# Designing a minibinder against a DUF3168 domain-containing protein

An arginine stands out from a helix at the centre of this site, offering a positive charge at its tip and a long stem to pack against. The target, a DUF3168 domain-containing protein from Rhodobacterales, also presents a neighbouring strand to our 63-residue binder.

Target sequence: MEEQLRALLLNDGGISSHVANRVNFGTHPQGQPFPAVVLTTISDSEGYTLQGPNGVSEARVQVDCYADSYGAAKLLSRAVRSLLSGYQNGAFQGVFLAGSRDSREGGSNDAERPYRTSMDFMVQFTNT

Starting binder: MSLKEIVKELEKDPEVLEIRVSKSGKIAVAKLKDGYEVYDEDKGGQRFYKNITEEEIEKILAQ

Predicted complex (target, then binder):
Amino acid sequence: MEEQLRALLLNDGGISSHVANRVNFGTHPQGQPFPAVVLTTISDSEGYTLQGPNGVSEARVQVDCYADSYGAAKLLSRAVRSLLSGYQNGAFQGVFLAGSRDSREGGSNDAERPYRTSMDFMVQFTNT
Amino acid sequence: MSLKEIVKELEKDPEVLEIRVSKSGKIAVAKLKDGYEVYDEDKGGQRFYKNITEEEIEKILAQ
């Protein structure tokens, strides 16, 4: 799921025009510029039928859109929302926006204090 | 960021078509091409509504 989700974002021109290849799970690599996207899998569960597992999982993925200004983070977040909200293709059975938050990172200087717009997506994915 | 600061940022936003603030001053609504973003000072985040009516937006703004 994670590799395919990252590839989906990287192949989108609206997102890559902001972040180039700066889409990573877990953390933003030290020394790389903004804007950037960081993905975090918050939870993952396997679907079941009376006959056992059905081969479809549901995950909650947090998507953090970082930028050097509030407006830039917001524009990136809308590009991500436009791609992911309601997405259905291939192994992605459905992707749904669950919520959004705005913040600024705590830190000792501006390079450590980018603006962040965070979105949680529910992702239904075929594991096969 | 305060709602006043968010509204100042939305005024500069090239994707925002219109900004409306509730009677209480605690909710701001930004109109986009594909829906509405609703900012609530007390909740600190935003909600996006793709298929919301103007009647529903007016109810939000009456708060």

That arginine is the target's R78. It shares its helix with Y70, K74, L75 and R81, while the strand runs from L97 to S103. All substitutions are in the binder, and each mutant is compared with the working design, the best so far. Every structure and outcome here comes from computation, and none has been measured.

## Mutant 1: I6F, P14M

Binder I6, in the first helix, packs against target Y70, and loop residue P14 rests on target L75. What do larger hydrophobic side chains do here?

Prediction: Affinity decreases sharply, and no reliable complex emerges. Phenylalanine may crowd the helix, or the loop may need proline's rigidity. The starting binder remains the working design.

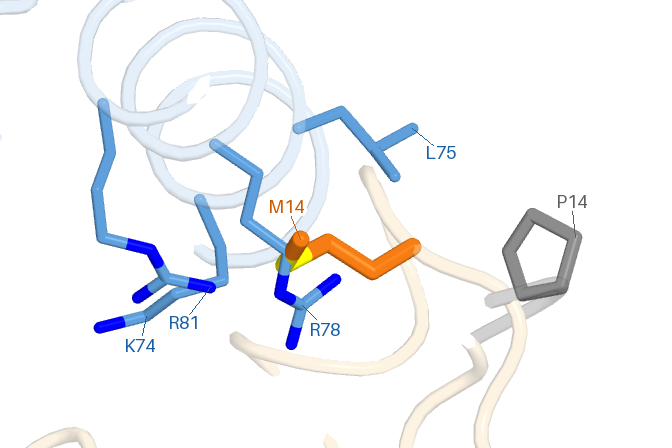
P14M, overlaid on the earlier pose near target K74, L75, R78 and R81, with the old side chain gray, the new one orange and target residues blue. These views use one predicted model apiece and draw its polar contacts as dashes; a bond that most other predictions lack is treated as absent in the text.

## Mutant 2: E9R, L32Y, F48L

Helix residue E9 lies against target Y70, while L32 and F48, on the second and fourth strands, pack on target R78 and R81. How does changing them together affect binding?

Prediction: It greatly impairs binding and leaves the placement uncertain. Arginine may be repelled by this positive surface, though the altered packing could matter as much.

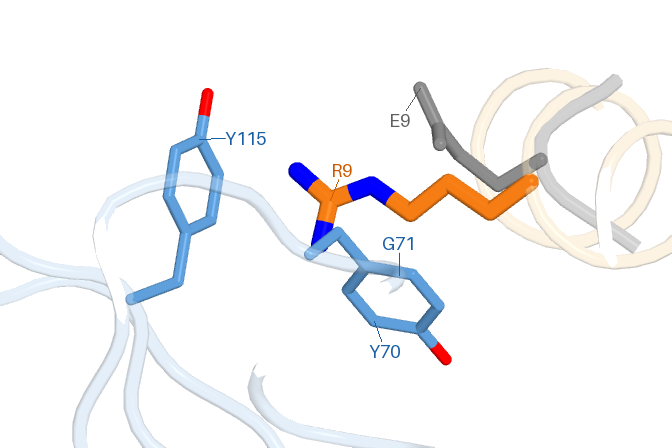
E9R, overlaid on the earlier pose near target Y70, G71 and Y115.

## Mutant 3: Q46N, R47M, K50P

Q46, on the fourth strand, hydrogen-bonds to target K74 and S100. Neither R47 nor loop residue K50 has a steady partner. What follows from these substitutions?

Prediction: Affinity is essentially unchanged, so none is kept. N46 makes a backbone-to-backbone hydrogen bond with target S100, M47 packs on G99, and P50 stays clear. Binder Y39 gains a hydrogen bond to target K74. Gains and losses may simply cancel.

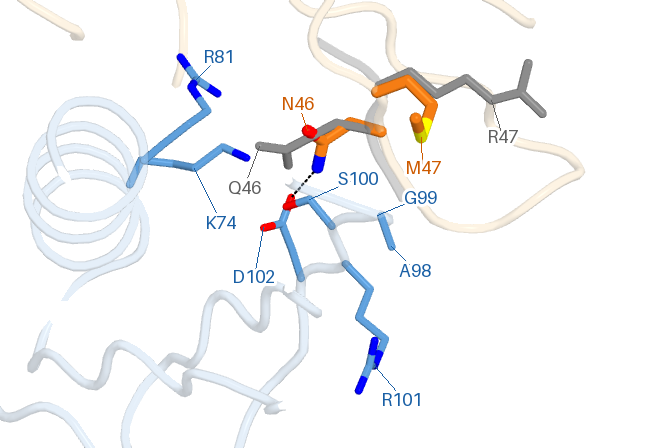
Q46N and R47M beside target K74, R81 and the stretch from A98 to D102.

## Mutant 4: M1P, R47M

The binder's terminal M1 packs on target Y70, and R47 has no lasting contact. What happens with proline and methionine in their places?

Prediction: Affinity falls steeply, with no dependable pose. R47M also appears in the neutral mutant 3, which casts suspicion on M1P or the combination, but the contacts offer no explanation.

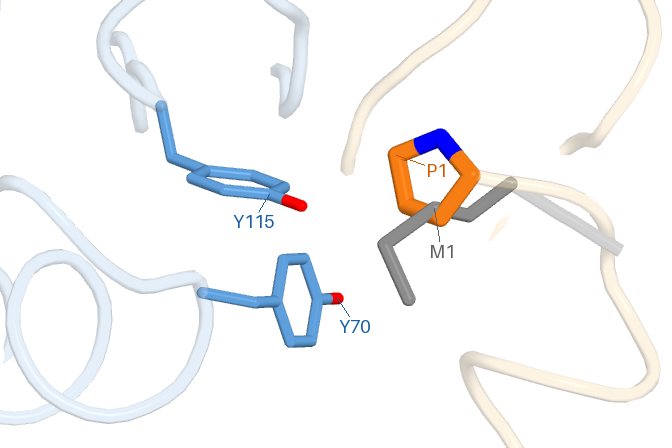
M1P near target Y70 and Y115.

## Mutant 5: I6F, F48W

Binder I6 meets target Y70, and F48 meets target R81. How does the design respond to more aromatic bulk at both?

Prediction: Binding is severely impaired, and the complex cannot be placed with confidence. I6F is shared with mutant 1, suggesting that the ring fits the helix poorly, although it is not tested alone.

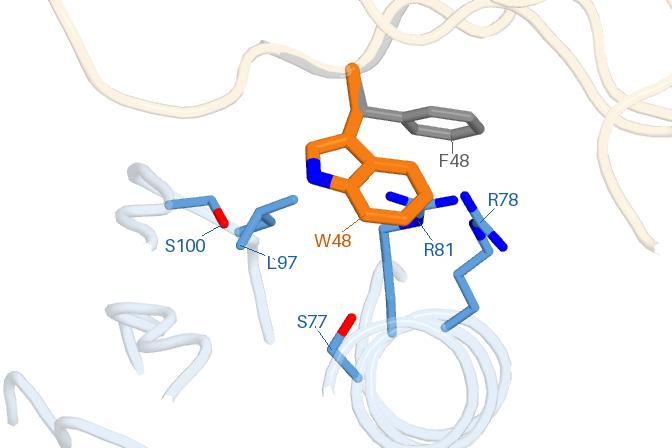
F48W, overlaid on the earlier pose near target R78, R81, L97 and S100.

## Mutant 6: Q46N, F48W

On the fourth strand, Q46 bonds to target K74 and S100, and F48 covers target R81. What comes of shortening one and enlarging the other?

Prediction: Affinity increases, and this becomes the working design. N46 only brushes target K74, R81 and S100, while W48 packs on R81. Binder E37 now packs there too, and G44 forms a backbone-to-backbone hydrogen bond with target D102.

Tryptophan's broad ring plausibly suits arginine's flat, charged end, though the gain belongs to the pair. Its presence here also strengthens the case against I6F in mutant 5.

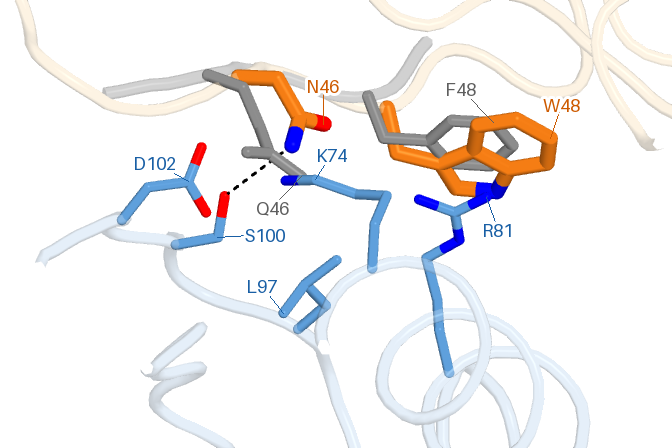
Q46N and F48W beside target K74, R81, L97, S100 and D102.

## Mutant 7: E15L, L32T, G44S

Loop residue E15 packs on target L75 and forms a salt bridge with R78. Binder L32 also lies against R78, and G44 bonds to the target's D102 backbone. What is the combined effect?

Prediction: A large decrease in affinity follows, without a trustworthy pose. Leucine cannot hydrogen-bond to R78 through its side chain, threonine offers less packing surface, and serine restricts the backbone more than glycine. Any of these could contribute.

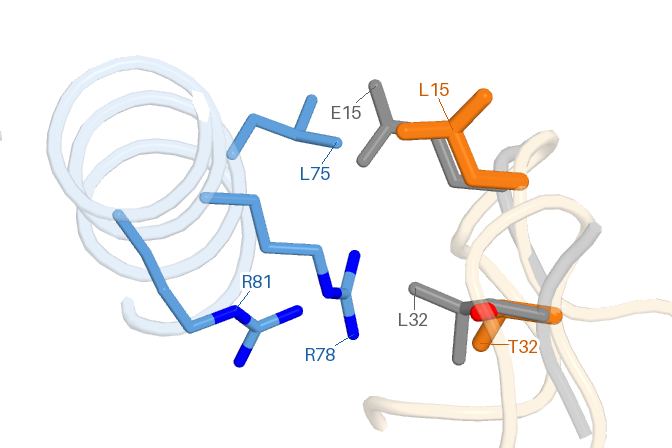
E15L and L32T, overlaid on the earlier pose near target L75, R78 and R81.

## Mutant 8: P14N, V16A

In the loop after the binder's helix, P14 rests on target L75 and V16 grazes R78. How do asparagine and alanine compare?

Prediction: They impair binding heavily, and no clear docking position appears. Losing proline's stiffness and valine's bulk may loosen the loop that presents D13 and E15 to target R78.

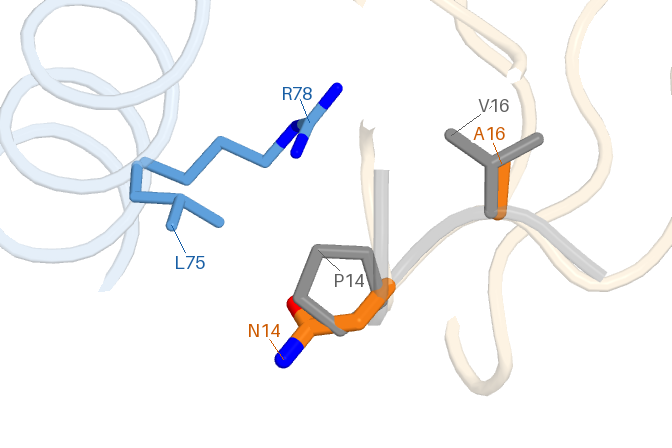
P14N and V16A, overlaid on the earlier pose near target L75 and R78.

## Mutant 9: E9D, D13T, E37D

Binder E9 packs on target Y70, and D13 forms a salt bridge with R78. From the third strand, E37 packs on and forms salt bridges with both R78 and R81. What does this rearrangement of acids do?

Prediction: Affinity drops far below the working design's, and the pose is unresolved. Threonine removes a charge, and aspartate may be too short to reach glutamate's partners.

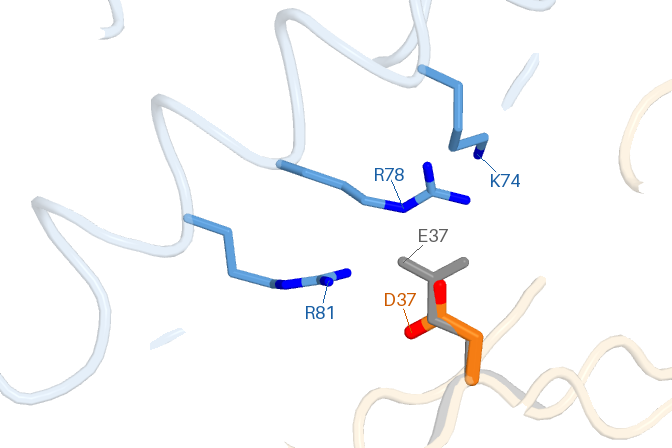
E37D, overlaid on the earlier pose near target K74, R78 and R81.

## Mutant 10: E9V, Y39W

E9 lies on target Y70. Y39, on the third strand, now only skims target Y70, K74, R78 and D102. What changes with valine and tryptophan?

Prediction: Binding is strongly impaired, with no credible complex. Valine is a poor helix former and removes a negative charge, while tryptophan may not fit where tyrosine does.

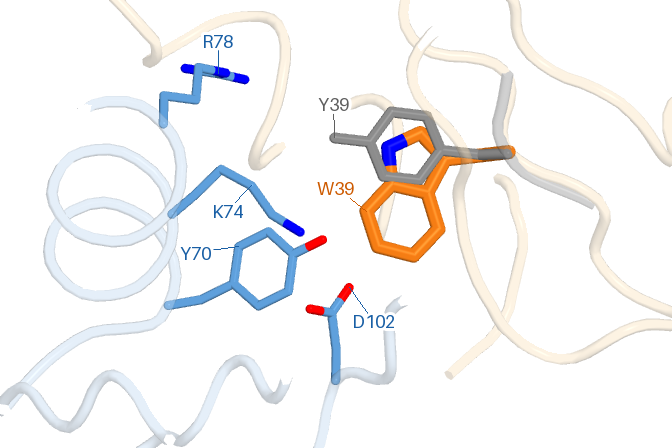
Y39W, overlaid on the earlier pose near target Y70, K74, R78 and D102.

## Mutant 11: I6T, E15Q, K43L

I6 now makes only slight contact with target Y70. E15 packs on target L75 and pairs its charge with R78, while loop residue K43 has no steady partner. How does this set fare?

Prediction: It improves binding, and all three substitutions enter the working design. Q15 still packs on target L75 and now hydrogen-bonds to R78, so a charge is apparently optional here. T6 grazes Y70, L43 stays clear, and N46 gains a backbone-to-backbone hydrogen bond with target S100. Removing lysine may offset the lost negative charge, but no substitution can be credited alone.

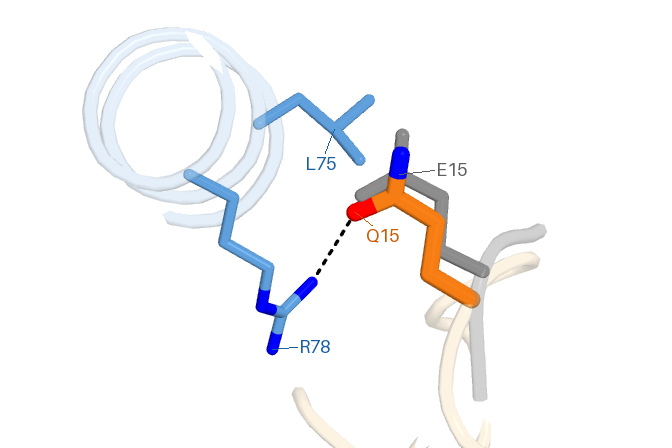
E15Q beside target L75 and R78.

## Mutant 12: P14S, E37L

Binder P14 sits on target L75, and E37 forms salt bridges with R78 and R81, also packing on the latter. What do serine and leucine bring?

Prediction: Affinity decreases dramatically, and the placement is doubtful. Leucine cannot balance the arginines' charge, a likely cost, and serine may relax the loop.

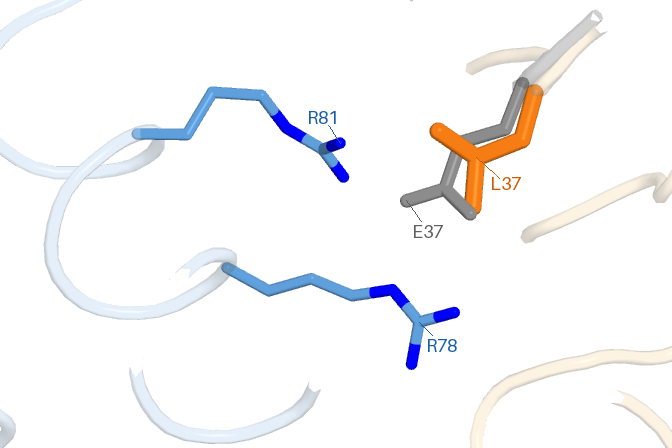
E37L, overlaid on the earlier pose near target R78 and R81.

## Mutant 13: M1P, K50P

M1 packs on target Y70, while K50 makes no steady contact. What is the effect of proline at both loop positions?

Prediction: Affinity increases, and both prolines join the working design. P1 packs on target D102, and P50 remains off the interface. Stiffer loops or one less positive charge might help. Since M1P also appears in mutant 4, its effect probably depends on the surrounding sequence.

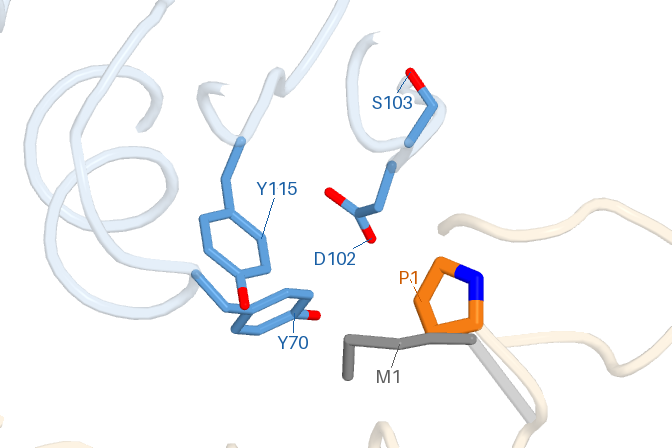
M1P near target Y70, D102, S103 and Y115.

## Mutant 14: Q15W, G44K, N46W

Q15 contacts target L75 and R78, while G44 and N46 pair with the target backbone at D102 and S100. What happens when all three grow?

Prediction: They impair binding drastically, leaving no convincing pose. Bulky side chains may hold the strands apart, and tryptophan at position 15 lacks glutamine's oxygen for accepting a bond from R78.

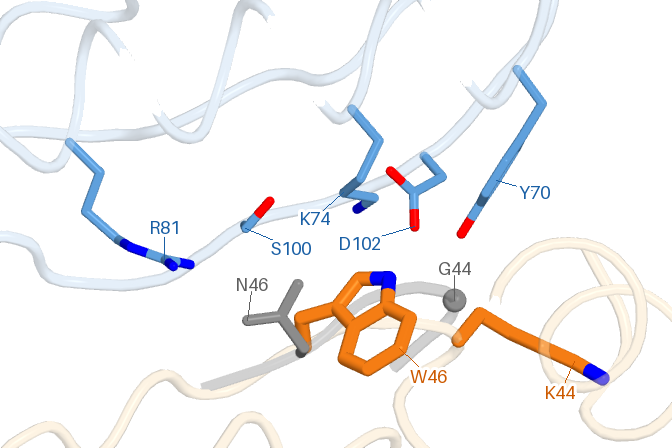
N46W and G44K, overlaid on the earlier pose near target Y70, K74, R81, S100 and D102.

## Mutant 15: T6L, D13Q, G44W

Binder T6 brushes target Y70, D13 forms a salt bridge with R78, and G44 bonds to the D102 backbone. How does this combination compare?

Prediction: Affinity is far lower, and the bound arrangement is uncertain. Losing D13's charge or disturbing the strand pairing could each account for it.

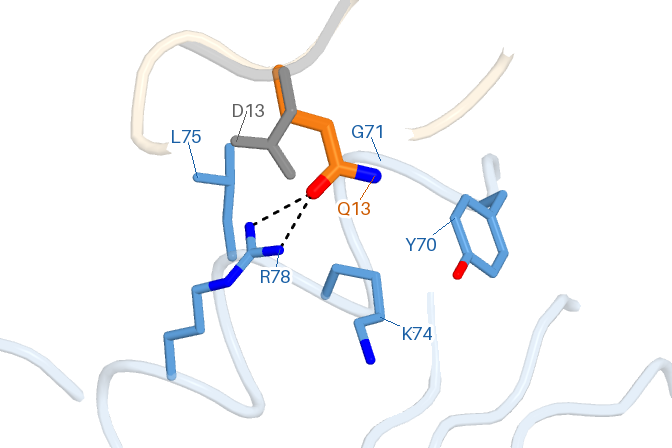
D13Q near target Y70, G71, K74, L75 and R78.

## Mutant 16: E9W, L32Q

Binder E9 packs on target Y70, and L32 on target R78. What results from an aromatic ring at the first and an amide at the second?

Prediction: Affinity decreases greatly. Yet W9 packs on target Y70, G71 and K74, Q32 hydrogen-bonds to R81, and binder P1 gains contact with Y70. These additions may not repay the loss of an acid and of leucine's packing on R78.

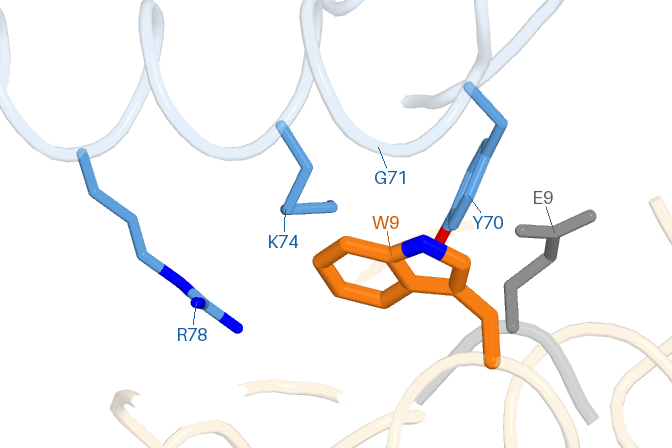
E9W beside target Y70, G71, K74 and R78.

## Mutant 17: L10Q, G44W

Helix residue L10 lightly touches target R78, and G44 pairs with the target's D102 backbone. What do glutamine and tryptophan do here?

Prediction: Binding is greatly impaired, and no reliable pose is found. Every replacement of G44 accompanies a large decrease, suggesting that the strand needs glycine, though polar Q10 might also destabilize the binder's fold.

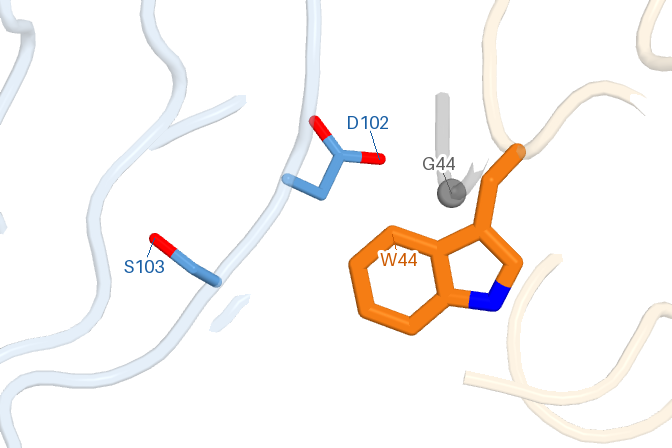
G44W near target D102 and S103.

## What this target wants from a binder

The best design is mutant 13, which carries M1P, I6T, E15Q, K43L, Q46N, F48W and K50P. Its predicted affinity is far higher than the starting binder's, and its interface is modelled with confidence.

Final binder: PSLKETVKELEKDPQVLEIRVSKSGKIAVAKLKDGYEVYDEDLGGNRWYPNITEEEIEKILAQ

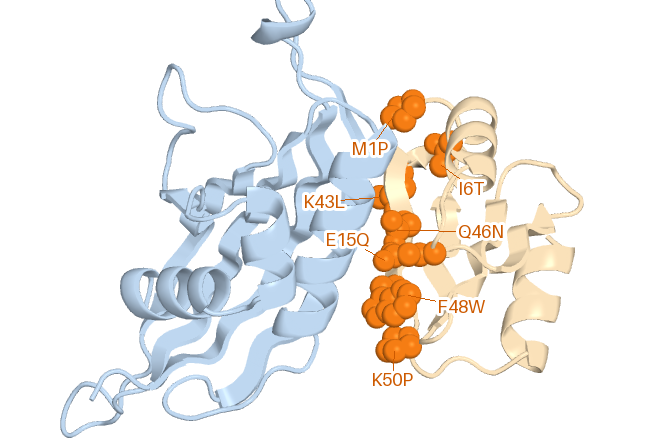
The final complex, with the target pale blue, the binder pale orange and side chains that differ from the start as orange spheres.

The predictions favor surrounding the target's arginines with both charge and packing. Binder D13 supplies an acid for R78, and E37 a longer one that reaches R78 and R81. Hydrophobic L32 lies against R78, while Q15 hydrogen-bonds to it and packs on target L75. The broad ring of W48 covers target R81 and L97, and E9 rests on target Y70.

Along the target's strand, they favor backbone pairing through compact residues, with binder G44 opposite D102 and N46 opposite S100. Binder R47 adds a hydrogen bond to the target's A98 backbone, and P1 packs on D102.

They disfavor mutants that remove or shorten the acids at binder positions 9, 13 and 37, replace P14, L32 or G44, or put large rings at 6, 15, 39 or 46. Because substitutions always come in groups, these cautions about individual positions remain inferences.